Tuning a nanobody against a heavy-metal-associated domain

The target is a heavy-metal-associated domain-containing protein from Micromonosporaceae: MHEAVTYHLIVSGLSGVLDAVSVNDTLQGLPGVHHAHTSARTGRCVVDADPTTCDPQQLATALTIAGYPTEVEHP

The starting nanobody, numbered sequentially along its chain: DVQLQESGGGSVQAGGSLTLSCTASGLISSIFLTGWYRQAPGKERELIATIFINGTTHYKDSVQGRFIITRDNTGDNTKSTVTLQMNRLKPEDTAVYYCNTFQLSSKRQTWGQGTRVTVSS

This is the structural model for those sequences.
């Protein structure tokens, strides 16, 4: 069993709730992502993930390429 | 659907090199990213390298500078091959290596069958 960790991302370019749902669905399809929640108003995204199979920079890059510019909230 | 075939595994002495291949067939135009993972005996599977549709790459710190992920862009639309060039191999790199593809539109993952790499001292 893996311990889950929480990643924090900042997502830009959200036009509404449907975009936030699309971000969540994209993330939850990736290996190691258990749960994702994105605020359409603030762009803050919280991801519960397995740190051995999931990397926060990979998530940010994936969303950015998919059309939602994204940064990891931490350095 | 996408189907994956991994190859290139085997045994090598420490300091040696191996090249792993992950050949995808089927709906290859839908592949958004490909990742290489490995699982050593008694350990959890870990992500070590990723290549995205636009060519961007990411590496785990433990392989950075030693492993290189590339994709063959030679124009054959029926197959796509992602390779992992593994240099300066260490016994700690001994594992079963898996490739994984993610298709953005369907949000689906596909895993390869795994290929074993053994690095002896």
């Amino acid at each position: 069993m893996h311990e889950a960790v929480t990643y924090h991302l900042i997502v830009s370019g959200l036009s509404g709730v449907l975009d936030a749902v699309s971000v969540n669905d994209t993330l939850q399809g990736l290996p190691g992502v258990h749960h994702a929640h994105t605020s359409a108003r603030t762009g803050r995204c919280v991801v519960d993930a397995d740190p051995t199979t999931c990397d926060p920079q990979q998530l940010a890059t994936a969303l950015t390429i998919a059309g939602y510019p994204t940064e990891v909230e931490h350095p | 659907d996408v189907q994956l075939q991994e190859s290139g595994g085997g045994s090598v002495q420490a300091g040696g090199s191996l090249t792993l291949s992950c050949t995808a067939s089927g709906l290859i135009s839908s592949i958004f990213l490909t990742g290489w993972y490995r699982q050593a005996p008694g350990k959890e599977r870990e992500l070590i390298a990723t290549i995205f549709i636009n060519g961007t790459t990411h590496y785990k710190d433990s392989v950075q500078g030693r492993f290189i992920i590339t994709r063959d862009n030679t124009g054959d639309n029926t197959k796509s091959t992602v390779t992992l060039q593994m240099n300066r191999l260490k016994p700690e790199d001994t594992a079963v290596y898996y490739c994984n593809t993610f298709q953005l539109s369907s949000k689906r993952q596909t895993w390869g069958q795994g290929t074993r790499v053994t690095v002896s001292s």

All structures and binding outcomes here are predictions drawn from a modelled interface, not measurements.

Step 1. Three nanobody substitutions, Leu33 to Tyr, Thr50 to Ser and Phe52 to Gln, make binding far less likely, by the model. In the starting design, Thr50 hydrogen-bonds to target Gln58, Phe52 lies against target Gln58, Thr61, Ala62 and Ile65, and Leu33 only grazes the surface. The variant has no reliable placement, and the loss cannot be assigned to any one change.

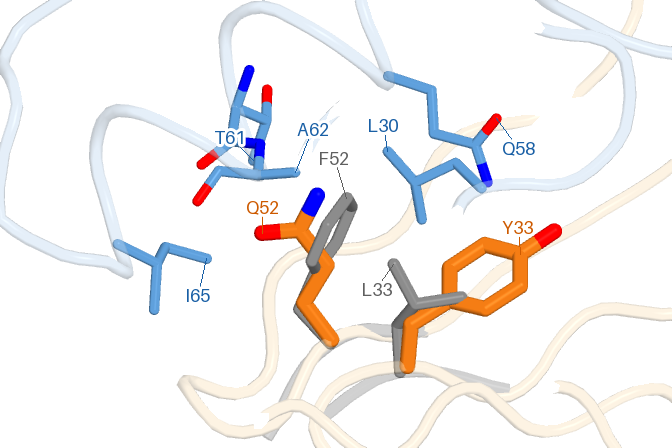
Phe52 to Gln and Leu33 to Tyr, overlaid on the earlier pose, with old side chains gray, new ones orange and target residues, including Leu30, Gln58 and Ile65, blue. The close-ups each come from a single predicted structure, whose polar contacts are dashed; the discussion ignores those that don't recur across predictions.

Step 2. With Gln109 to Ile, the model rates the nanobody less likely to bind than the starting design, which remains the current lead. This CDR3 glutamine touches target Gly29 and Pro31 and hydrogen-bonds to the Gly29 backbone. Isoleucine has no polar side-chain group and keeps only Pro31. Framework Tyr37, Glu46 and Trp111 also lose contacts, so the cost may extend beyond the missing bond.

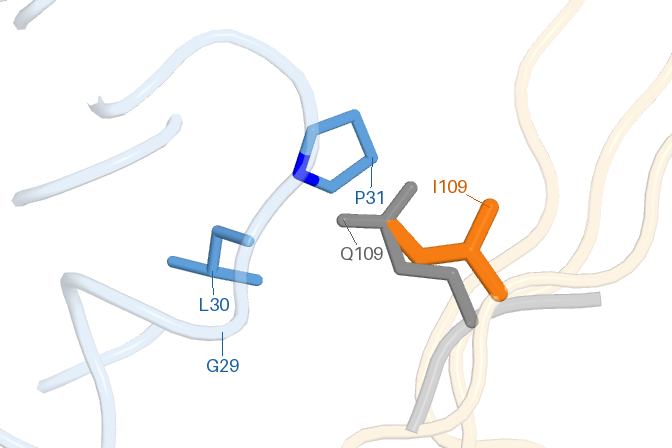
Gln109 to Ile beside target Gly29, Leu30 and Pro31.

Step 3. Phe52 to Leu, in CDR2, is predicted to be much less likely to bind. The phenyl ring spans four residues of a target helix, and without it the model cannot settle on a complex. Leucine is also hydrophobic, which suggests that the ring's breadth or flatness matters.

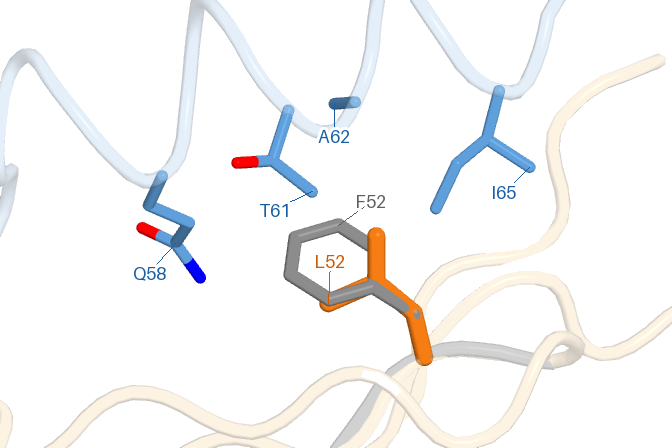
Phe52 to Leu, overlaid on the earlier pose, near target Gln58, Thr61, Ala62 and Ile65.

Step 4. Leu33 to Met makes binding more likely, by the model. Where the CDR1 leucine just brushes target Leu30 and Gln58, methionine rests against Leu30. Its longer, unbranched side chain probably reaches this nonpolar neighbour more easily. The variant becomes the current lead.

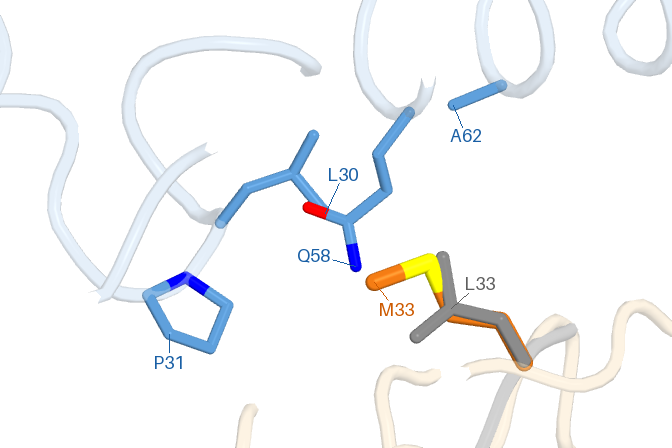
Leu33 to Met among target Leu30, Pro31, Gln58 and Ala62.

Step 5. Changing Phe52 to Trp leaves the design far less likely to bind in the model. No dependable pose replaces phenylalanine's fit along target Gln58, Thr61, Ala62 and Ile65. Aromatic character alone appears insufficient, perhaps because the double ring is too large for the space.

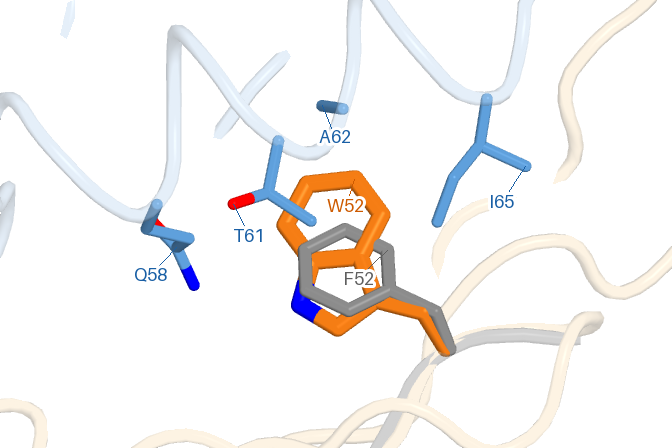
Phe52 to Trp, overlaid on the earlier pose, near target Gln58, Thr61, Ala62 and Ile65.

Step 6. Together, Thr50 to Pro, Phe102 to Met and Lys107 to Arg sharply lower the predicted likelihood of binding. In the current lead, Thr50 bonds to target Gln58, while in CDR3 Phe102 covers target Thr26, Gly29 and Leu30, and Lys107 meets Asp25 and Thr26. The variant's contacts are uncertain. Losing the hydroxyl or the ring could contribute, but the three effects cannot be separated.

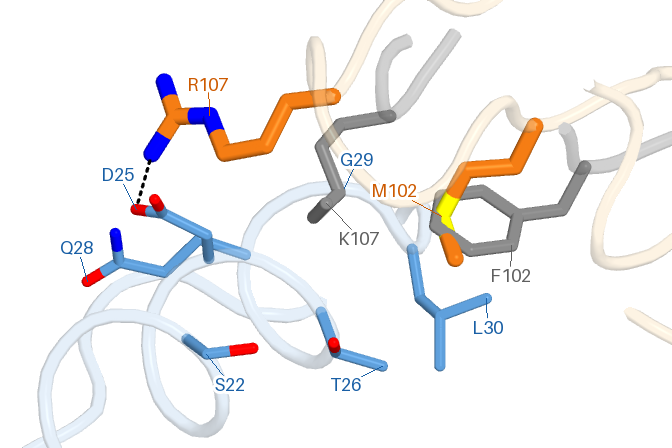
Lys107 to Arg and Phe102 to Met near target Asp25, Thr26, Gly29 and Leu30.

Step 7. A variant with Phe32 to Asp, Phe52 to Met and Thr56 to Asn is far less likely to bind, by the model. Phe32 in CDR1 normally covers target Ala62, Ile65 and Ala66, a nonpolar patch that would probably suit a carboxylate poorly. However, the Phe52 ring also goes, as does the threonine touching target Thr61, and no trustworthy pose emerges to help interpret the loss.

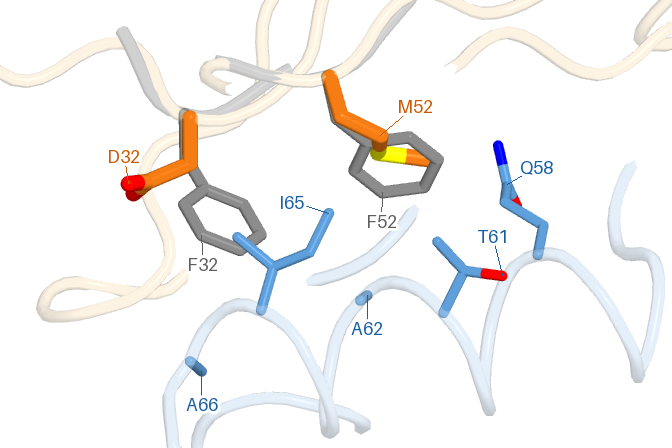
Phe52 to Met and Phe32 to Asp, overlaid on the earlier pose, near target Ala62, Ile65 and Ala66.

Step 8. Phe102 to Trp makes predicted binding less likely. Tryptophan keeps the contacts with target Thr26, Gly29 and Leu30 and even adds a hydrogen bond to the Gly29 backbone. The contacts do not explain the decline, and an extra hydrogen bond is no guarantee of improvement.

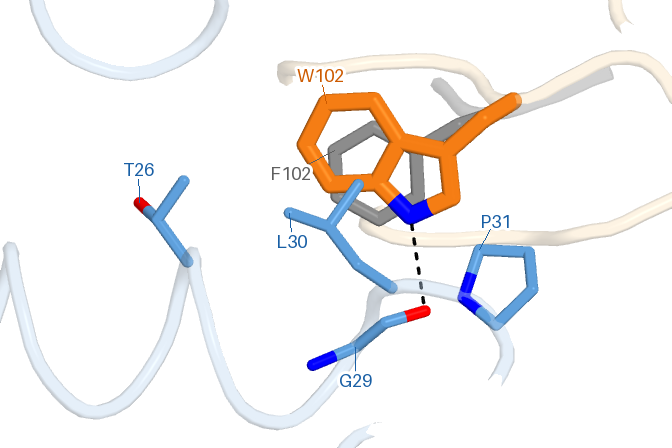
Phe102 to Trp beside target Thr26, Gly29, Leu30 and Pro31.

Step 9. After Thr50 to Val, Asn54 to Ser and Phe102 to Arg, the model finds binding much less likely. Valine cannot make threonine's hydrogen bond to target Gln58, serine shortens the side chain touching target Ile65, and arginine brings charge to the position facing target Leu30. Any of these might matter, as the variant cannot be placed with confidence.

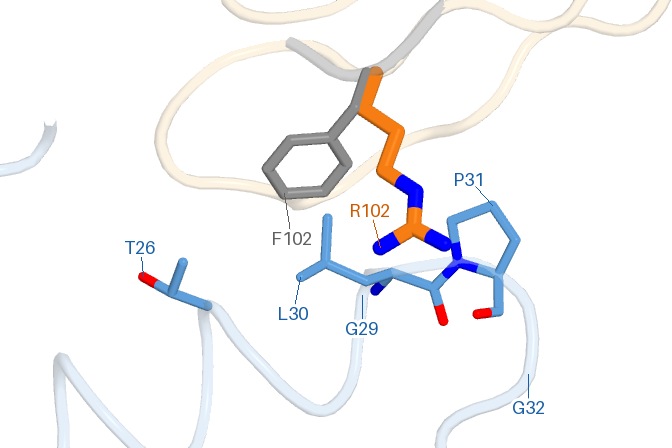
Phe102 to Arg, overlaid on the earlier pose, near target Thr26, Gly29, Leu30 and Pro31.

Step 10. Lys107 to Ser yields a nanobody that is less likely to bind, by the model. Lysine lies along target Asp25 and Thr26, whereas serine only skims Asp25 and Gly29. The shorter reach is a plausible cause, and removing a positive charge near the aspartate may add to it.

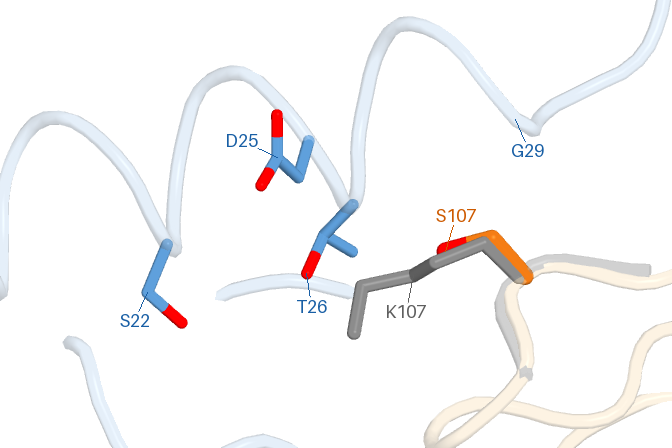
Lys107 to Ser near target Ser22, Asp25, Thr26 and Gly29.

Step 11. With Phe102 to Asn, the modelled likelihood of binding falls steeply. Asparagine still touches target Leu30 and hydrogen-bonds to the Gly29 backbone, but gives up the ring's packing against Thr26 and Gly29. Elsewhere, Phe32 loses target Ala66 and Lys107 loses target Thr26. A small polar group seems a poor exchange for a broad nonpolar face.

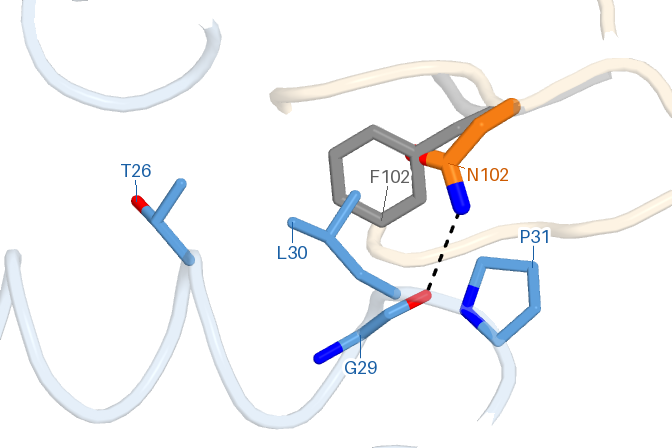
Phe102 to Asn beside target Thr26, Gly29, Leu30 and Pro31.

Step 12. Combining Phe52 to Tyr, Thr56 to Leu and Asn100 to Gly makes binding far less likely in the prediction. Tyrosine keeps phenylalanine's partners and adds a hydrogen bond to the target Gln58 backbone. Leu56 has a looser contact with target Thr61, and Gly100 gives up a faint one with target Pro31. Other contacts shift both ways, leaving no clear cause for so large a drop.

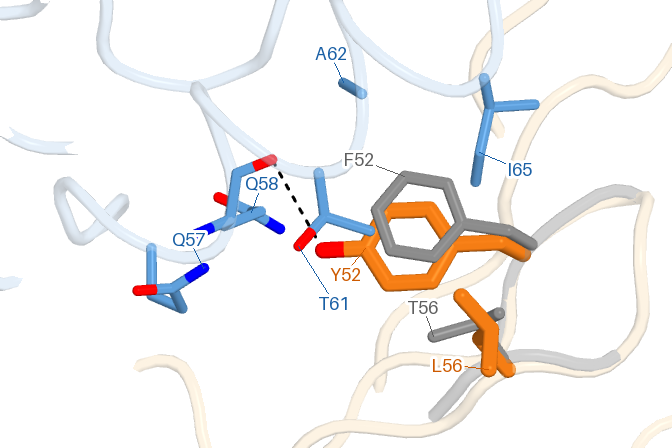
Phe52 to Tyr and Thr56 to Leu near target Gln58, Thr61, Ala62 and Ile65.

Step 13. Phe32 to Ile, Ile53 to Leu and Asn100 to Phe give a design the model considers much less likely to bind. Ile32 retains target Ala62 and Ile65 but misses Ala66, position 53 stays marginal, and Phe100 makes fuller contact with target Pro31. Framework Tyr37 gains a hydrogen bond, while Arg45 and Glu46 lose interactions with target Thr52. The losses presumably outweigh the gains, though no substitution is isolated.

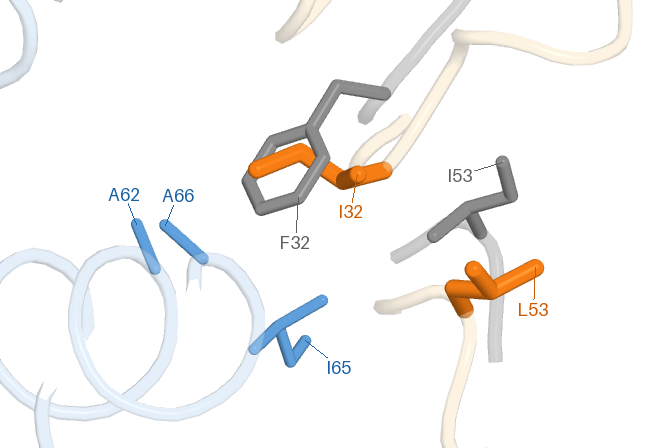
Phe32 to Ile and Ile53 to Leu beside target Ala62, Ile65 and Ala66.

Step 14. His58 to Gln, in CDR2, is more likely to bind, by the model. Like histidine, the glutamine contacts target Gln57 and Thr61 and hydrogen-bonds to Thr61. It also bonds to the backbone of target Gln57 and Gln58, which may account for the gain. Framework Arg45 adds a backbone hydrogen bond with target Thr53, and Leu47 trades target Thr53 for Gln58. The current lead now carries Met33 and Gln58.

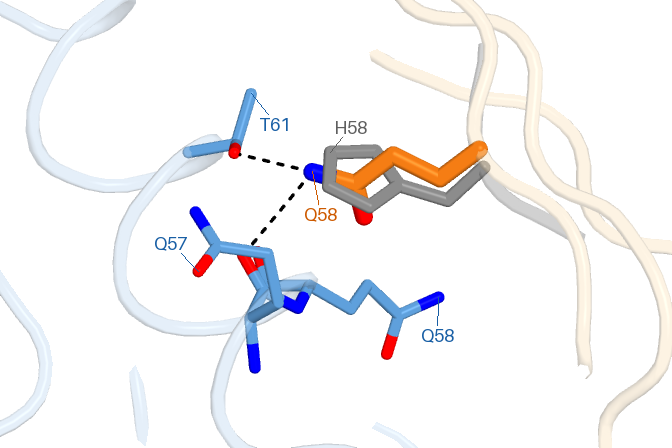
Nanobody His58 to Gln facing target Gln57, Gln58 and Thr61.

Step 15. Introducing Phe32 to Pro, Met33 to Ile and Thr56 to Tyr makes predicted binding far less likely. The changes remove the ring over target Ala62, Ile65 and Ala66, replace the methionine against target Leu30 and Gln58, and enlarge a peripheral residue. Proline might also distort CDR1, but with no credible pose the cause stays open.

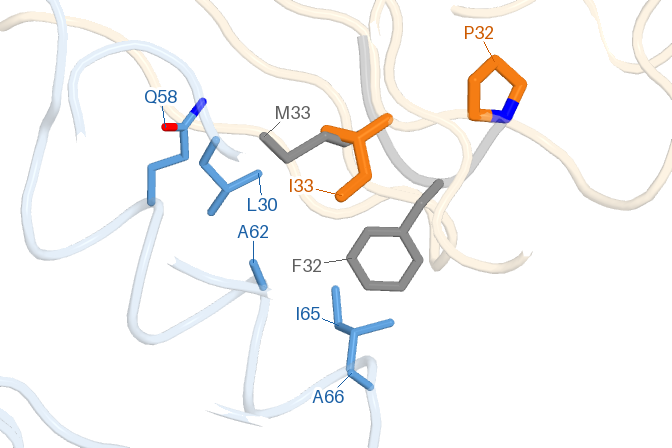
Met33 to Ile and Phe32 to Pro, overlaid on the earlier pose, near target Leu30, Gln58, Ala62 and Ile65.

Step 16. With Asn54 to Asp, Gln58 to Leu and Gln109 to Ile, the nanobody is more likely to bind, by the model. Asp54 keeps the contact with target Ile65. Leu58 exchanges glutamine's hydrogen bonds for packing across target Gln57, Gln58 and Thr61. Ile109 again loses target Gly29 and keeps Pro31, while Met33 shifts from target Leu30 to Pro31 and Tyr37 bonds to the target Thr53 backbone. Since Ile109 alone is unfavourable in step 2, its companions may offset its cost or change its setting. All three join the current lead.

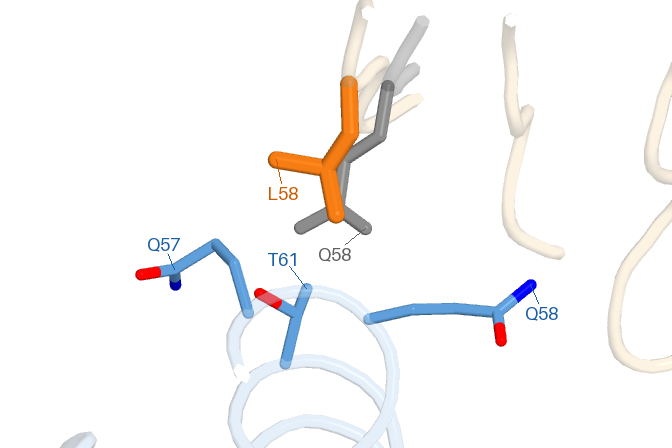
Nanobody Gln58 to Leu facing target Gln57, Gln58 and Thr61.

Step 17. Phe32 to Leu lowers the modelled likelihood of binding. Phenylalanine covers target Ala62, Ile65 and Ala66, but leucine reaches only Ala62. Framework contacts around target Thr52 and Thr53 rearrange, and Glu44 approaches the similarly charged target Asp50. Thinner coverage of the helix is the simplest explanation, and the current lead keeps Phe32.

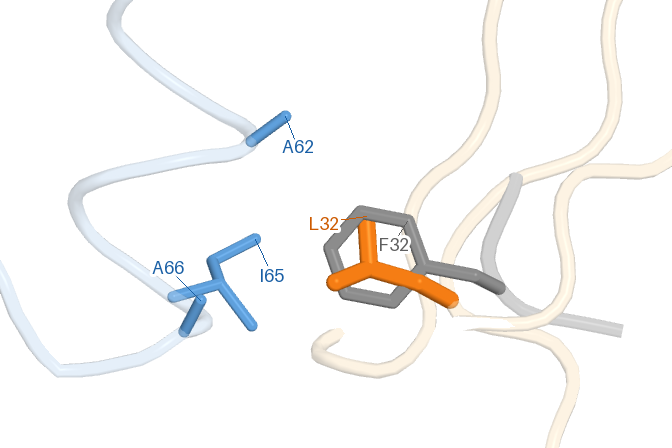
Phe32 to Leu beside target Ala62, Ile65 and Ala66.

The best design comes from step 16 and is far more likely to bind than the starting nanobody, by the model. Its net substitutions are Leu33 to Met, Asn54 to Asp, His58 to Leu and Gln109 to Ile.

Its sequence is: DVQLQESGGGSVQAGGSLTLSCTASGLISSIFMTGWYRQAPGKERELIATIFIDGTTLYKDSVQGRFIITRDNTGDNTKSTVTLQMNRLKPEDTAVYYCNTFQLSSKRITWGQGTRVTVSS

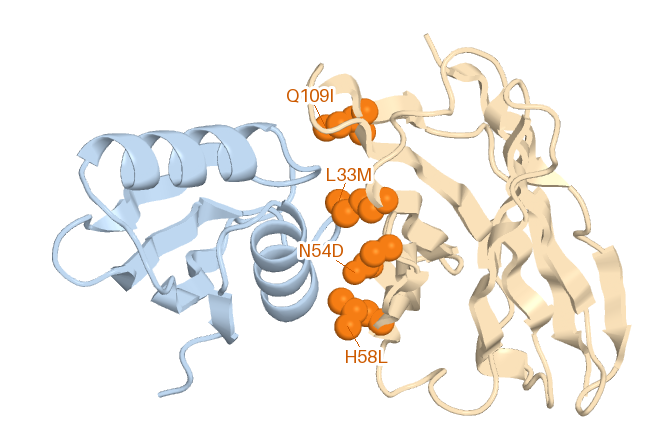
The final complex, with the target pale blue, the nanobody pale orange and the side chains that differ from the start as orange spheres.

For this target, the predictions favor phenylalanine at nanobody positions 32, 52 and 102. The first two cover the target helix from Gln58 to Ala66, and the third sits by target Gly29, Leu30 and Pro31. Around these rings, they favor a flexible nonpolar methionine at 33 and a long lysine at 107, near target Asp25. At binder position 58, glutamine improves on histidine, and leucine does well in company with Asp54 and Ile109. The best design also keeps Thr50's hydrogen bond to target Gln58 and uses framework Tyr37, Glu44, Arg45, Leu47 and Trp111 against the target loop from Thr52 to Cys54.

The predictions argue against shrinking any of the three rings, enlarging 52 or 102 to tryptophan, placing a small polar residue at 102 or shortening 107 to serine. They tend to reward a closer fit around the existing aromatic contacts, while an added hydrogen bond is an unreliable guide on its own.